# Nanobody mutations against a bacterial DUF1330 domain-containing protein

Target sequence: MNQAKVFIVNSTSEADYKVYFVNFESDQKNHQLIAGGKLVKSKSEANVKVFMAKFSSDADIKIMRKNFPK

Starting nanobody: EVQLVESGGGVVQPGGSLRLSCAASGFTISNYNMYWYRQAAGIERELIASIFKEVTPGYVDSVKGRFTISRDNSENTMYLQMNSLRAEDTGLYYCAARGEGSYYGPDSNSVYWGQGTLVTVSS

All structures and mutation effects described here are computed predictions rather than measurements.

## Step 1: p.Ser50Tyr

In the event of p.Ser50Tyr, affinity for the target will probably fall sharply. Ser50, in the binder's CDR2 loop, hydrogen-bonds to target Tyr17, whereas the mutant has no reliable predicted placement. A bulky ring may not fit where the small serine does, and the starting design remains the current lead.

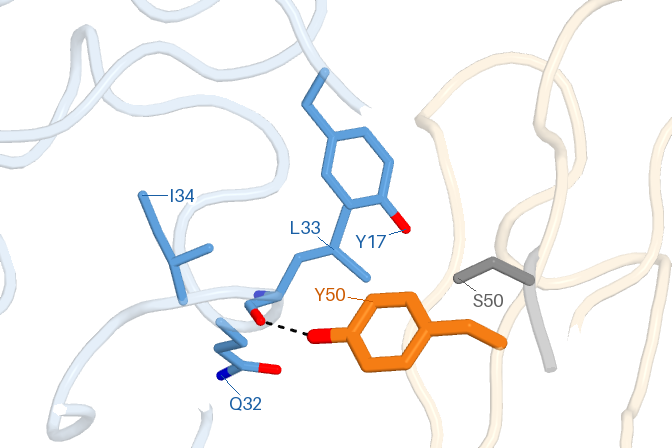
Binder p.Ser50Tyr, old side chain gray and new orange, with target Tyr17, Gln32, Leu33 and Ile34 in blue. Throughout, dashed lines are the polar contacts of just the one model drawn; the text counts only contacts that most of the models share.

## Step 2: p.Tyr103Asn

With p.Tyr103Asn, the binder is predicted to bind much as before. Neither side chain at this CDR3 position makes lasting contact with the target, which may explain the indifference. Tyr103 stays.

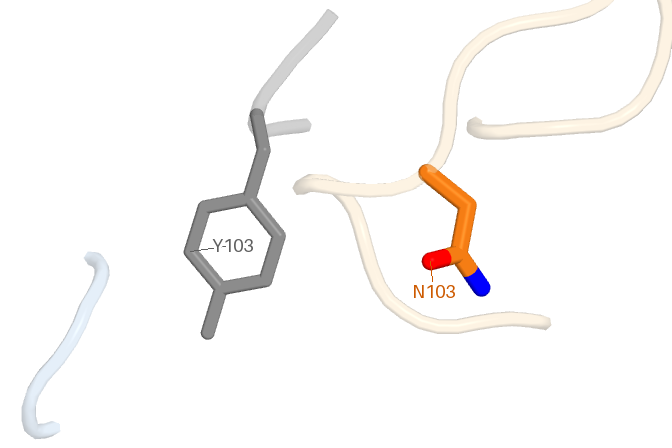
Binder p.Tyr103Asn, with the old binder laid onto the new pose.

## Step 3: p.Val55Tyr

With p.Val55Tyr, this binder is expected to grip the target worse. Its CDR2 Val55 rests against target Asn47, but with tyrosine the docking becomes uncertain. The site may prefer a compact side chain, and valine is retained.

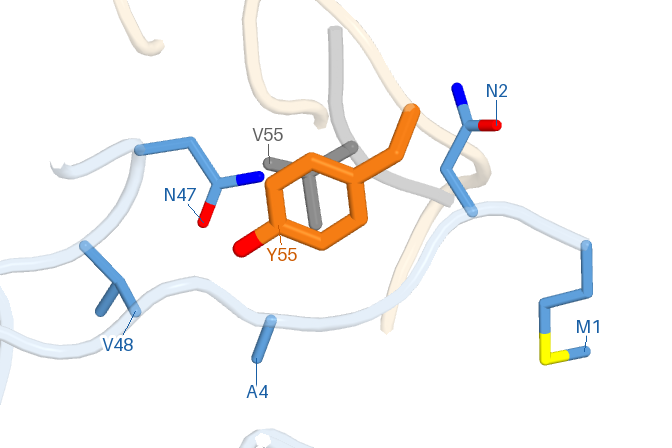
Binder p.Val55Tyr with target Met1, Asn2, Ala4, Asn47 and Val48.

## Step 4: p.Lys53Pro

Predicted affinity after p.Lys53Pro: improved. Both residues at this CDR2 position only graze target Asn47, so the contacts do not explain the gain. Proline restricts the backbone and might steady the loop. The mutation enters the current lead.

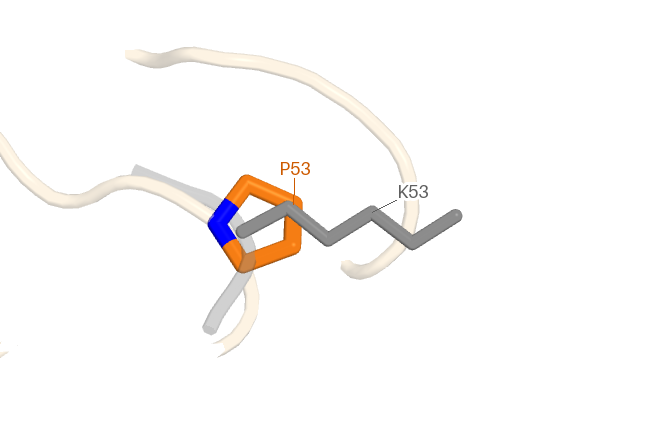
Close-up of binder p.Lys53Pro.

## Step 5: p.Arg98Gly

In the event of p.Arg98Gly, affinity is expected to drop steeply. The binder's CDR3 Arg98 forms a salt bridge with target Asp16 and hydrogen-bonds to the target backbone at Ser13 and Ala15. Glycine has no side chain for either job, which probably explains why no convincing complex emerges. Arg98 stays.

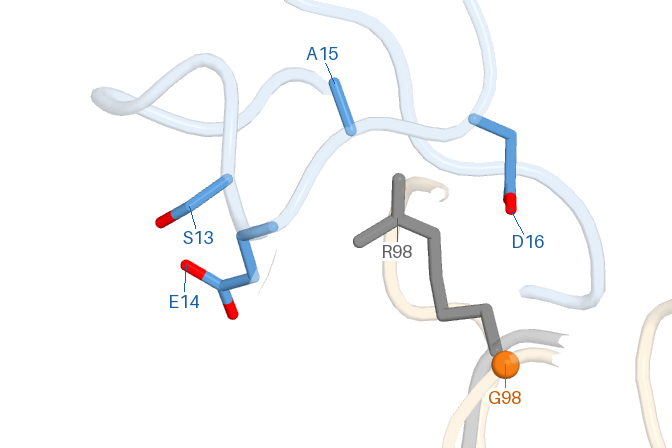
Binder p.Arg98Gly with target Ser13, Glu14, Ala15 and Asp16.

## Step 6: p.Glu54Asn

With p.Glu54Asn, the modelled binder may well bind just as before. A backbone-to-backbone hydrogen bond between this CDR2 residue and target Asn2 gives way to faint contact with target Asn2, Gln3 and Asn47. Binder Pro57 loses its packing against target Met1, while binder Arg98 gains packing against target Glu14, perhaps in compensation. The mutation is not kept.

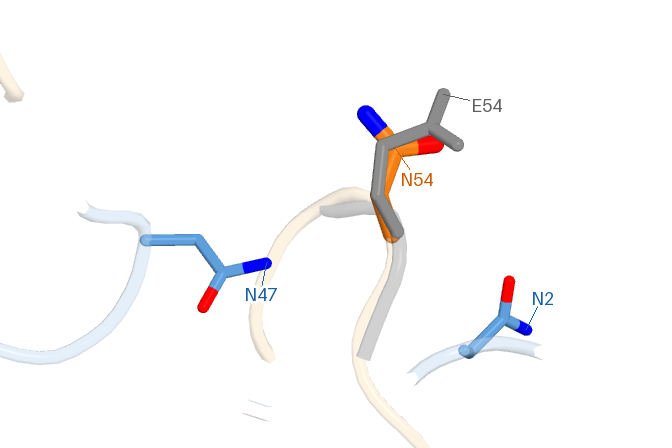
Binder p.Glu54Asn with target Asn2 and Asn47.

## Step 7: p.Tyr35Leu

With p.Tyr35Leu, this binder is predicted to grip far better, and it becomes the current lead. Its CDR1 Tyr35 hydrogen-bonds to target Asp16, which leucine merely brushes. However, binder Asn33 gains a hydrogen bond to the backbone of target Asn47, and binder Arg98 now presses against target Asp16. Giving up a hydrogen bond may pay when a smaller, uncharged residue lets its neighbours settle.

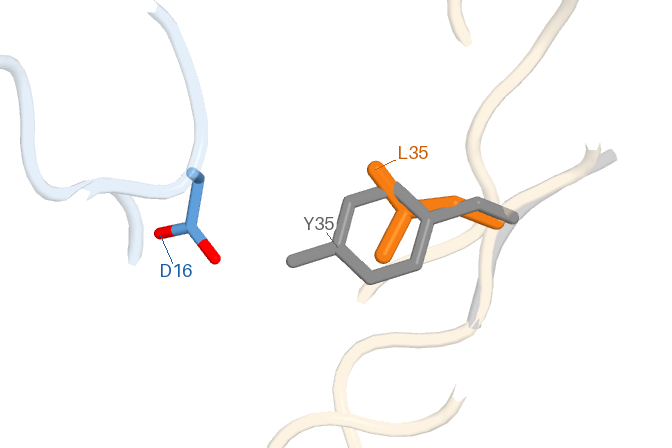
Binder p.Tyr35Leu with target Asp16.

## Step 8: p.Leu35Asp

Predicted affinity after p.Leu35Asp: greatly reduced. Binder Leu35 lies just within reach of target Asp16, and the aspartate variant cannot be placed reliably. Repulsion between neighbouring carboxylates is a likely cause, so smaller size alone seems insufficient. Leucine stays.

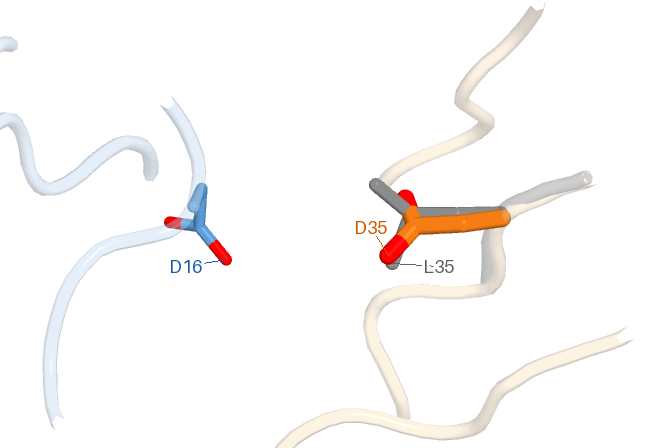
Binder p.Leu35Asp laid onto the earlier design's pose, with target Asp16.

## Step 9: p.Glu54Asn

In the event of p.Glu54Asn, now alongside binder Leu35, computed affinity stays about level. In this background, binder Glu54 only skims target Met1, Asn2, Gln3 and Asn47, and asparagine skims all but Met1. There seems little to lose, and the current lead stands.

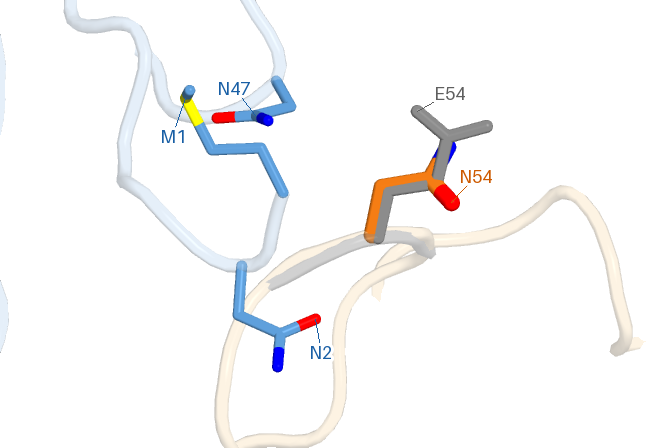
Binder p.Glu54Asn with target Met1, Asn2 and Asn47.

## Step 10: p.Arg98Glu

With p.Arg98Glu, the binder is expected to bind much less avidly. Its Arg98 lies against target Asp16 and hydrogen-bonds to the backbone of target Ser13 and Ala15, while the mutant finds no dependable position. Glutamate cannot donate those bonds and probably repels the aspartate. Arginine is retained.

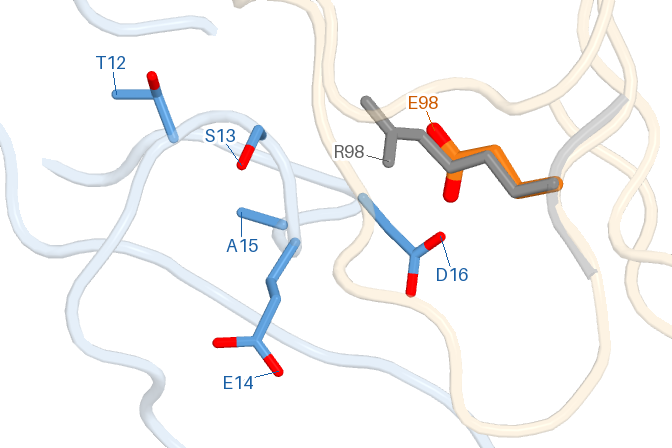
Binder p.Arg98Glu laid onto the earlier design's pose, with target Thr12 through Asp16.

## Step 11: p.Tyr59Phe

With p.Tyr59Phe, the modelled binder grips about the same. Its CDR2 Tyr59 grazes target Leu33, whereas Phe59 hydrogen-bonds through its backbone to target Gln32. The tyrosine hydroxyl appears dispensable, but the mutation is not carried forward.

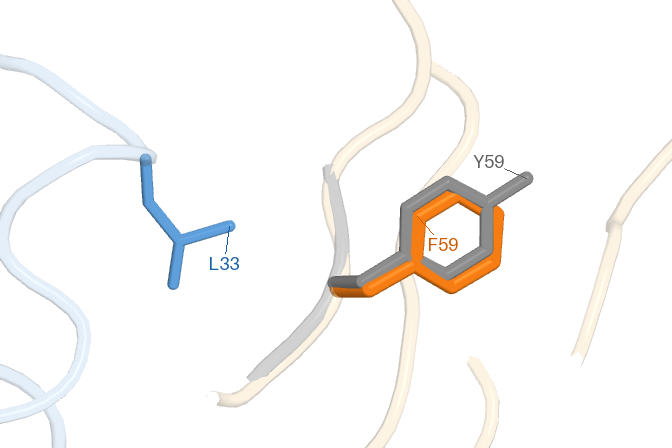
Binder p.Tyr59Phe with target Leu33.

## Step 12: p.Ser110Leu

Predicted affinity after p.Ser110Leu: essentially unchanged. The binder's CDR3 Ser110 scarcely reaches target Ser13, and leucine makes no persistent contact. So marginal a touch probably contributes little. Serine stays.

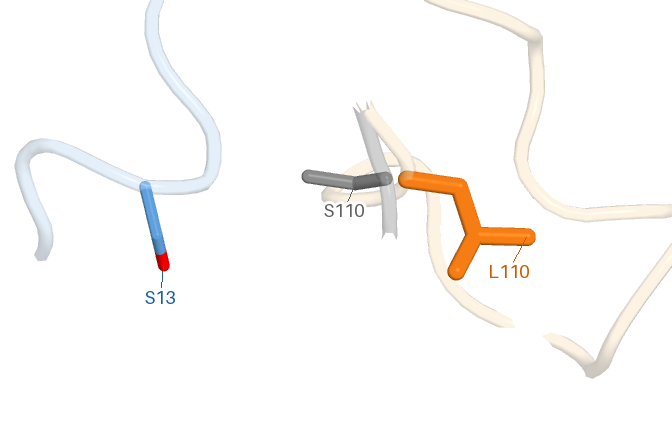
Binder p.Ser110Leu with target Ser13.

## Step 13: p.Glu100Ala

In the event of p.Glu100Ala, affinity is predicted to increase. The binder's CDR3 Glu100 has no stable target partner, while alanine lightly meets target Lys49. The backbone of binder Gly99 now hydrogen-bonds to that lysine, and binder Asn33 gains packing against target Asp16. Trimming the side chain may let the loop approach more closely. The mutation joins the current lead.

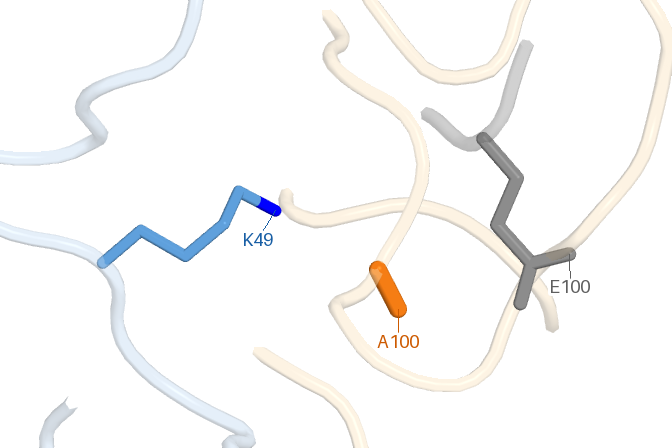
Binder p.Glu100Ala and target Lys49, with the old binder laid onto the new pose.

## Step 14: p.Asn33Phe

With p.Asn33Phe, the binder is predicted to bind far less avidly. Its CDR1 Asn33 nestles against target Asp16, hydrogen-bonding to it and to the backbone of target Asn47. Phenylalanine's side chain can form neither bond, a plausible reason why the mutant's docking is uncertain. Asn33 stays.

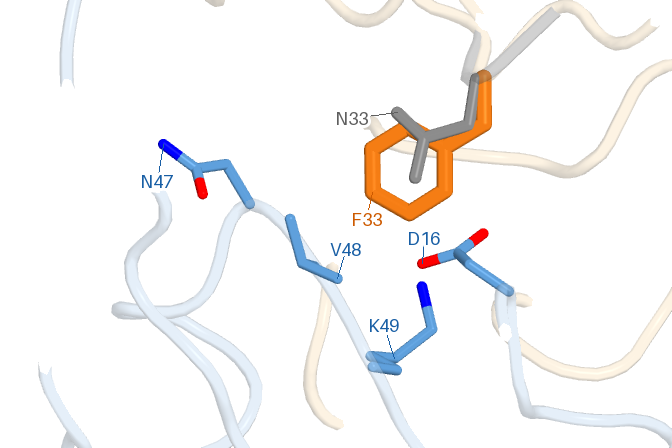
Binder p.Asn33Phe laid onto the earlier design's pose, with target Asp16, Asn47, Val48 and Lys49.

## Step 15: p.Arg98Gln

With p.Arg98Gln, this binder is expected to grip far worse. Its Arg98 hydrogen-bonds to the target backbone, rests against target Ala15 and Asp16, and pairs with the latter's charge. Glutamine yields no trustworthy complex and is dropped. Taken with glycine and glutamate, this suggests a need for arginine's reach and positive charge, beyond polarity alone.

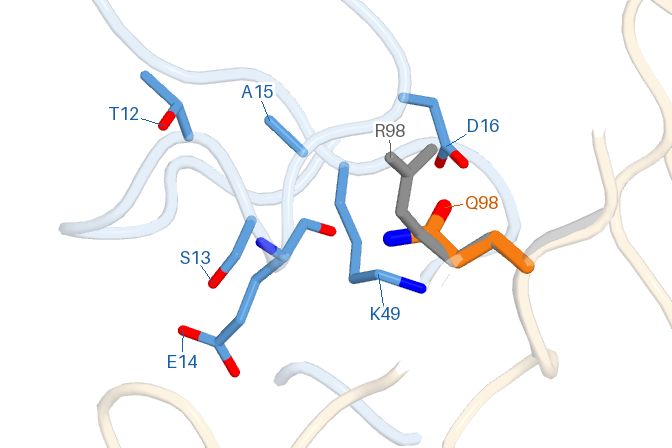
Binder p.Arg98Gln laid onto the earlier design's pose, with target Thr12 through Asp16 and Lys49.

## Step 16: p.Tyr104Lys

Predicted affinity after p.Tyr104Lys: about the same. The binder's CDR3 Tyr104 has no consistent contact, and lysine only brushes target Ser44. The position appears peripheral, and tyrosine is retained.

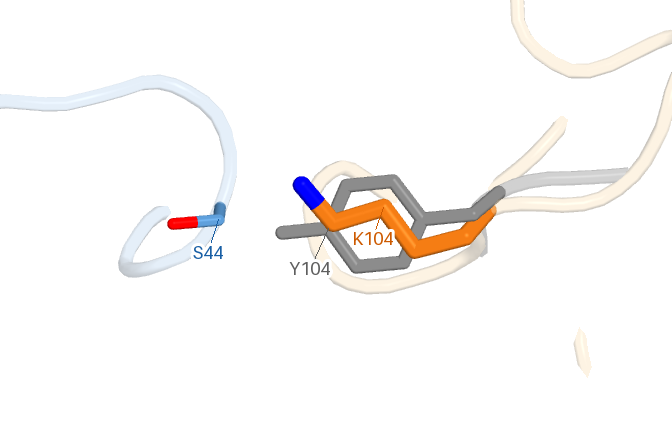
Binder p.Tyr104Lys with target Ser44.

## Step 17: p.Val55Asp

In the event of p.Val55Asp, computed affinity falls a long way. Binder Val55 sits against target Asn47, but the aspartate variant has no well-defined placement. Stripping water from a charged group is costly, so this result and the tyrosine one suggest a preference for something compact and nonpolar. Valine stays.

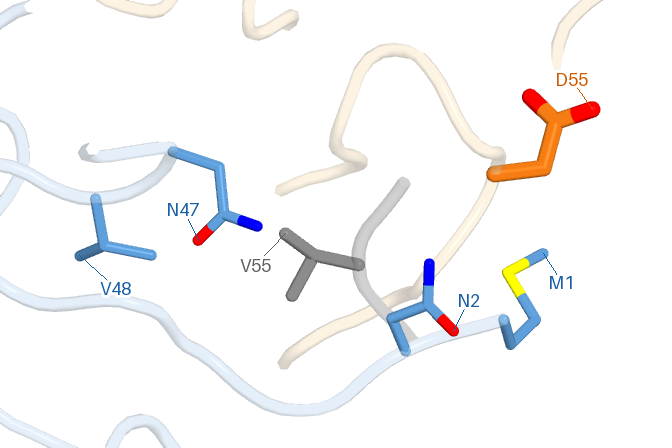
Binder p.Val55Asp laid onto the earlier design's pose, with target Met1, Asn2, Asn47 and Val48.

## Step 18: p.Asn33Ile

With p.Asn33Ile, the modelled binder may well bind much less avidly. Isoleucine lacks the amide that links binder Asn33 to target Asp16 and Asn47, and no reliable complex results. Since it is nearer asparagine's size than phenylalanine is, lost hydrogen bonding seems a better shared explanation than bulk. Asparagine is retained.

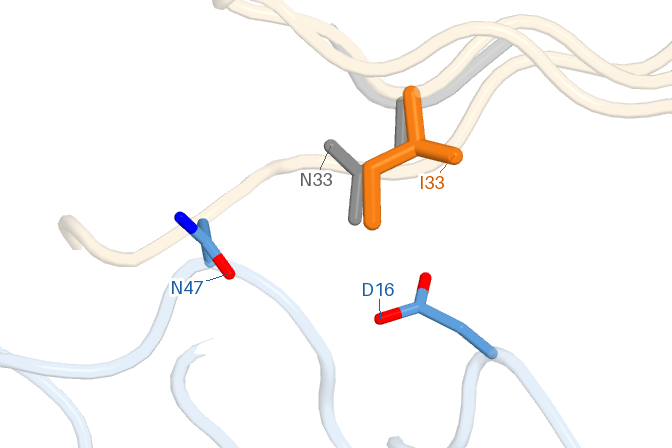
Binder p.Asn33Ile laid onto the earlier design's pose, with target Asp16 and Asn47.

## Step 19: p.Glu54Ser

With p.Glu54Ser, this binder is predicted to grip about the same. Serine keeps the light contacts with target Asn2, Gln3 and Asn47 but, like asparagine, misses target Met1. The position seems tolerant of different polar residues, and Glu54 stays.

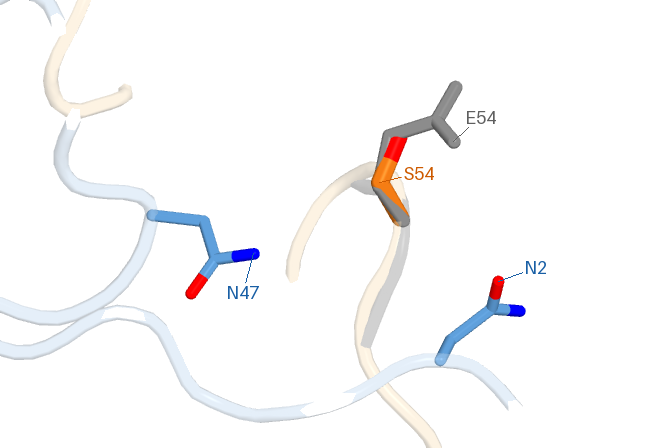
Binder p.Glu54Ser with target Asn2 and Asn47.

## What the predictions favor

The best design carries p.Tyr35Leu, p.Lys53Pro and p.Glu100Ala. Its interface is modelled with confidence, and it is predicted to bind far better than the starting nanobody.

Final sequence: EVQLVESGGGVVQPGGSLRLSCAASGFTISNYNMLWYRQAAGIERELIASIFPEVTPGYVDSVKGRFTISRDNSENTMYLQMNSLRAEDTGLYYCAARGAGSYYGPDSNSVYWGQGTLVTVSS

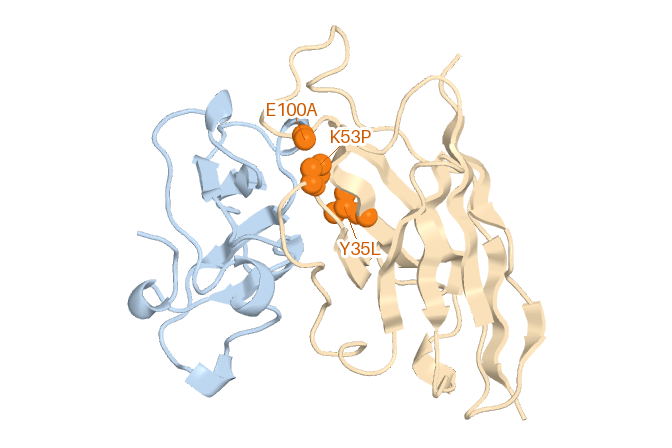
The final complex, with the target pale blue, the binder pale orange and side chains that differ from the start as orange spheres.

The predictions favor a binder organized around target Asp16. Binder position 98 calls for arginine, which pairs with that aspartate and hydrogen-bonds to the nearby target backbone. Position 33 calls for asparagine, whose amide links target Asp16 and Asn47. Leucine suits binder position 35 better than tyrosine or aspartate.

In CDR2, the predictions favor a small hydrogen-bonding serine at 50, proline at 53 and a compact, nonpolar valine at 55. In CDR3, they favor alanine over glutamate at 100, beside the bond from binder Gly99 to target Lys49. Binder Leu47 and Phe52 also lie against target Tyr17, and binder Val60 and Asp61 engage target Asn30, though no mutation tests their importance.

The changes to avoid are acidic residues at binder positions 35, 55 and 98, bulky rings at 50 and 55, hydrophobic replacements for Asn33, and loss of Arg98. The substitutions tried at binder positions 54, 59, 103, 104 and 110 make little predicted difference.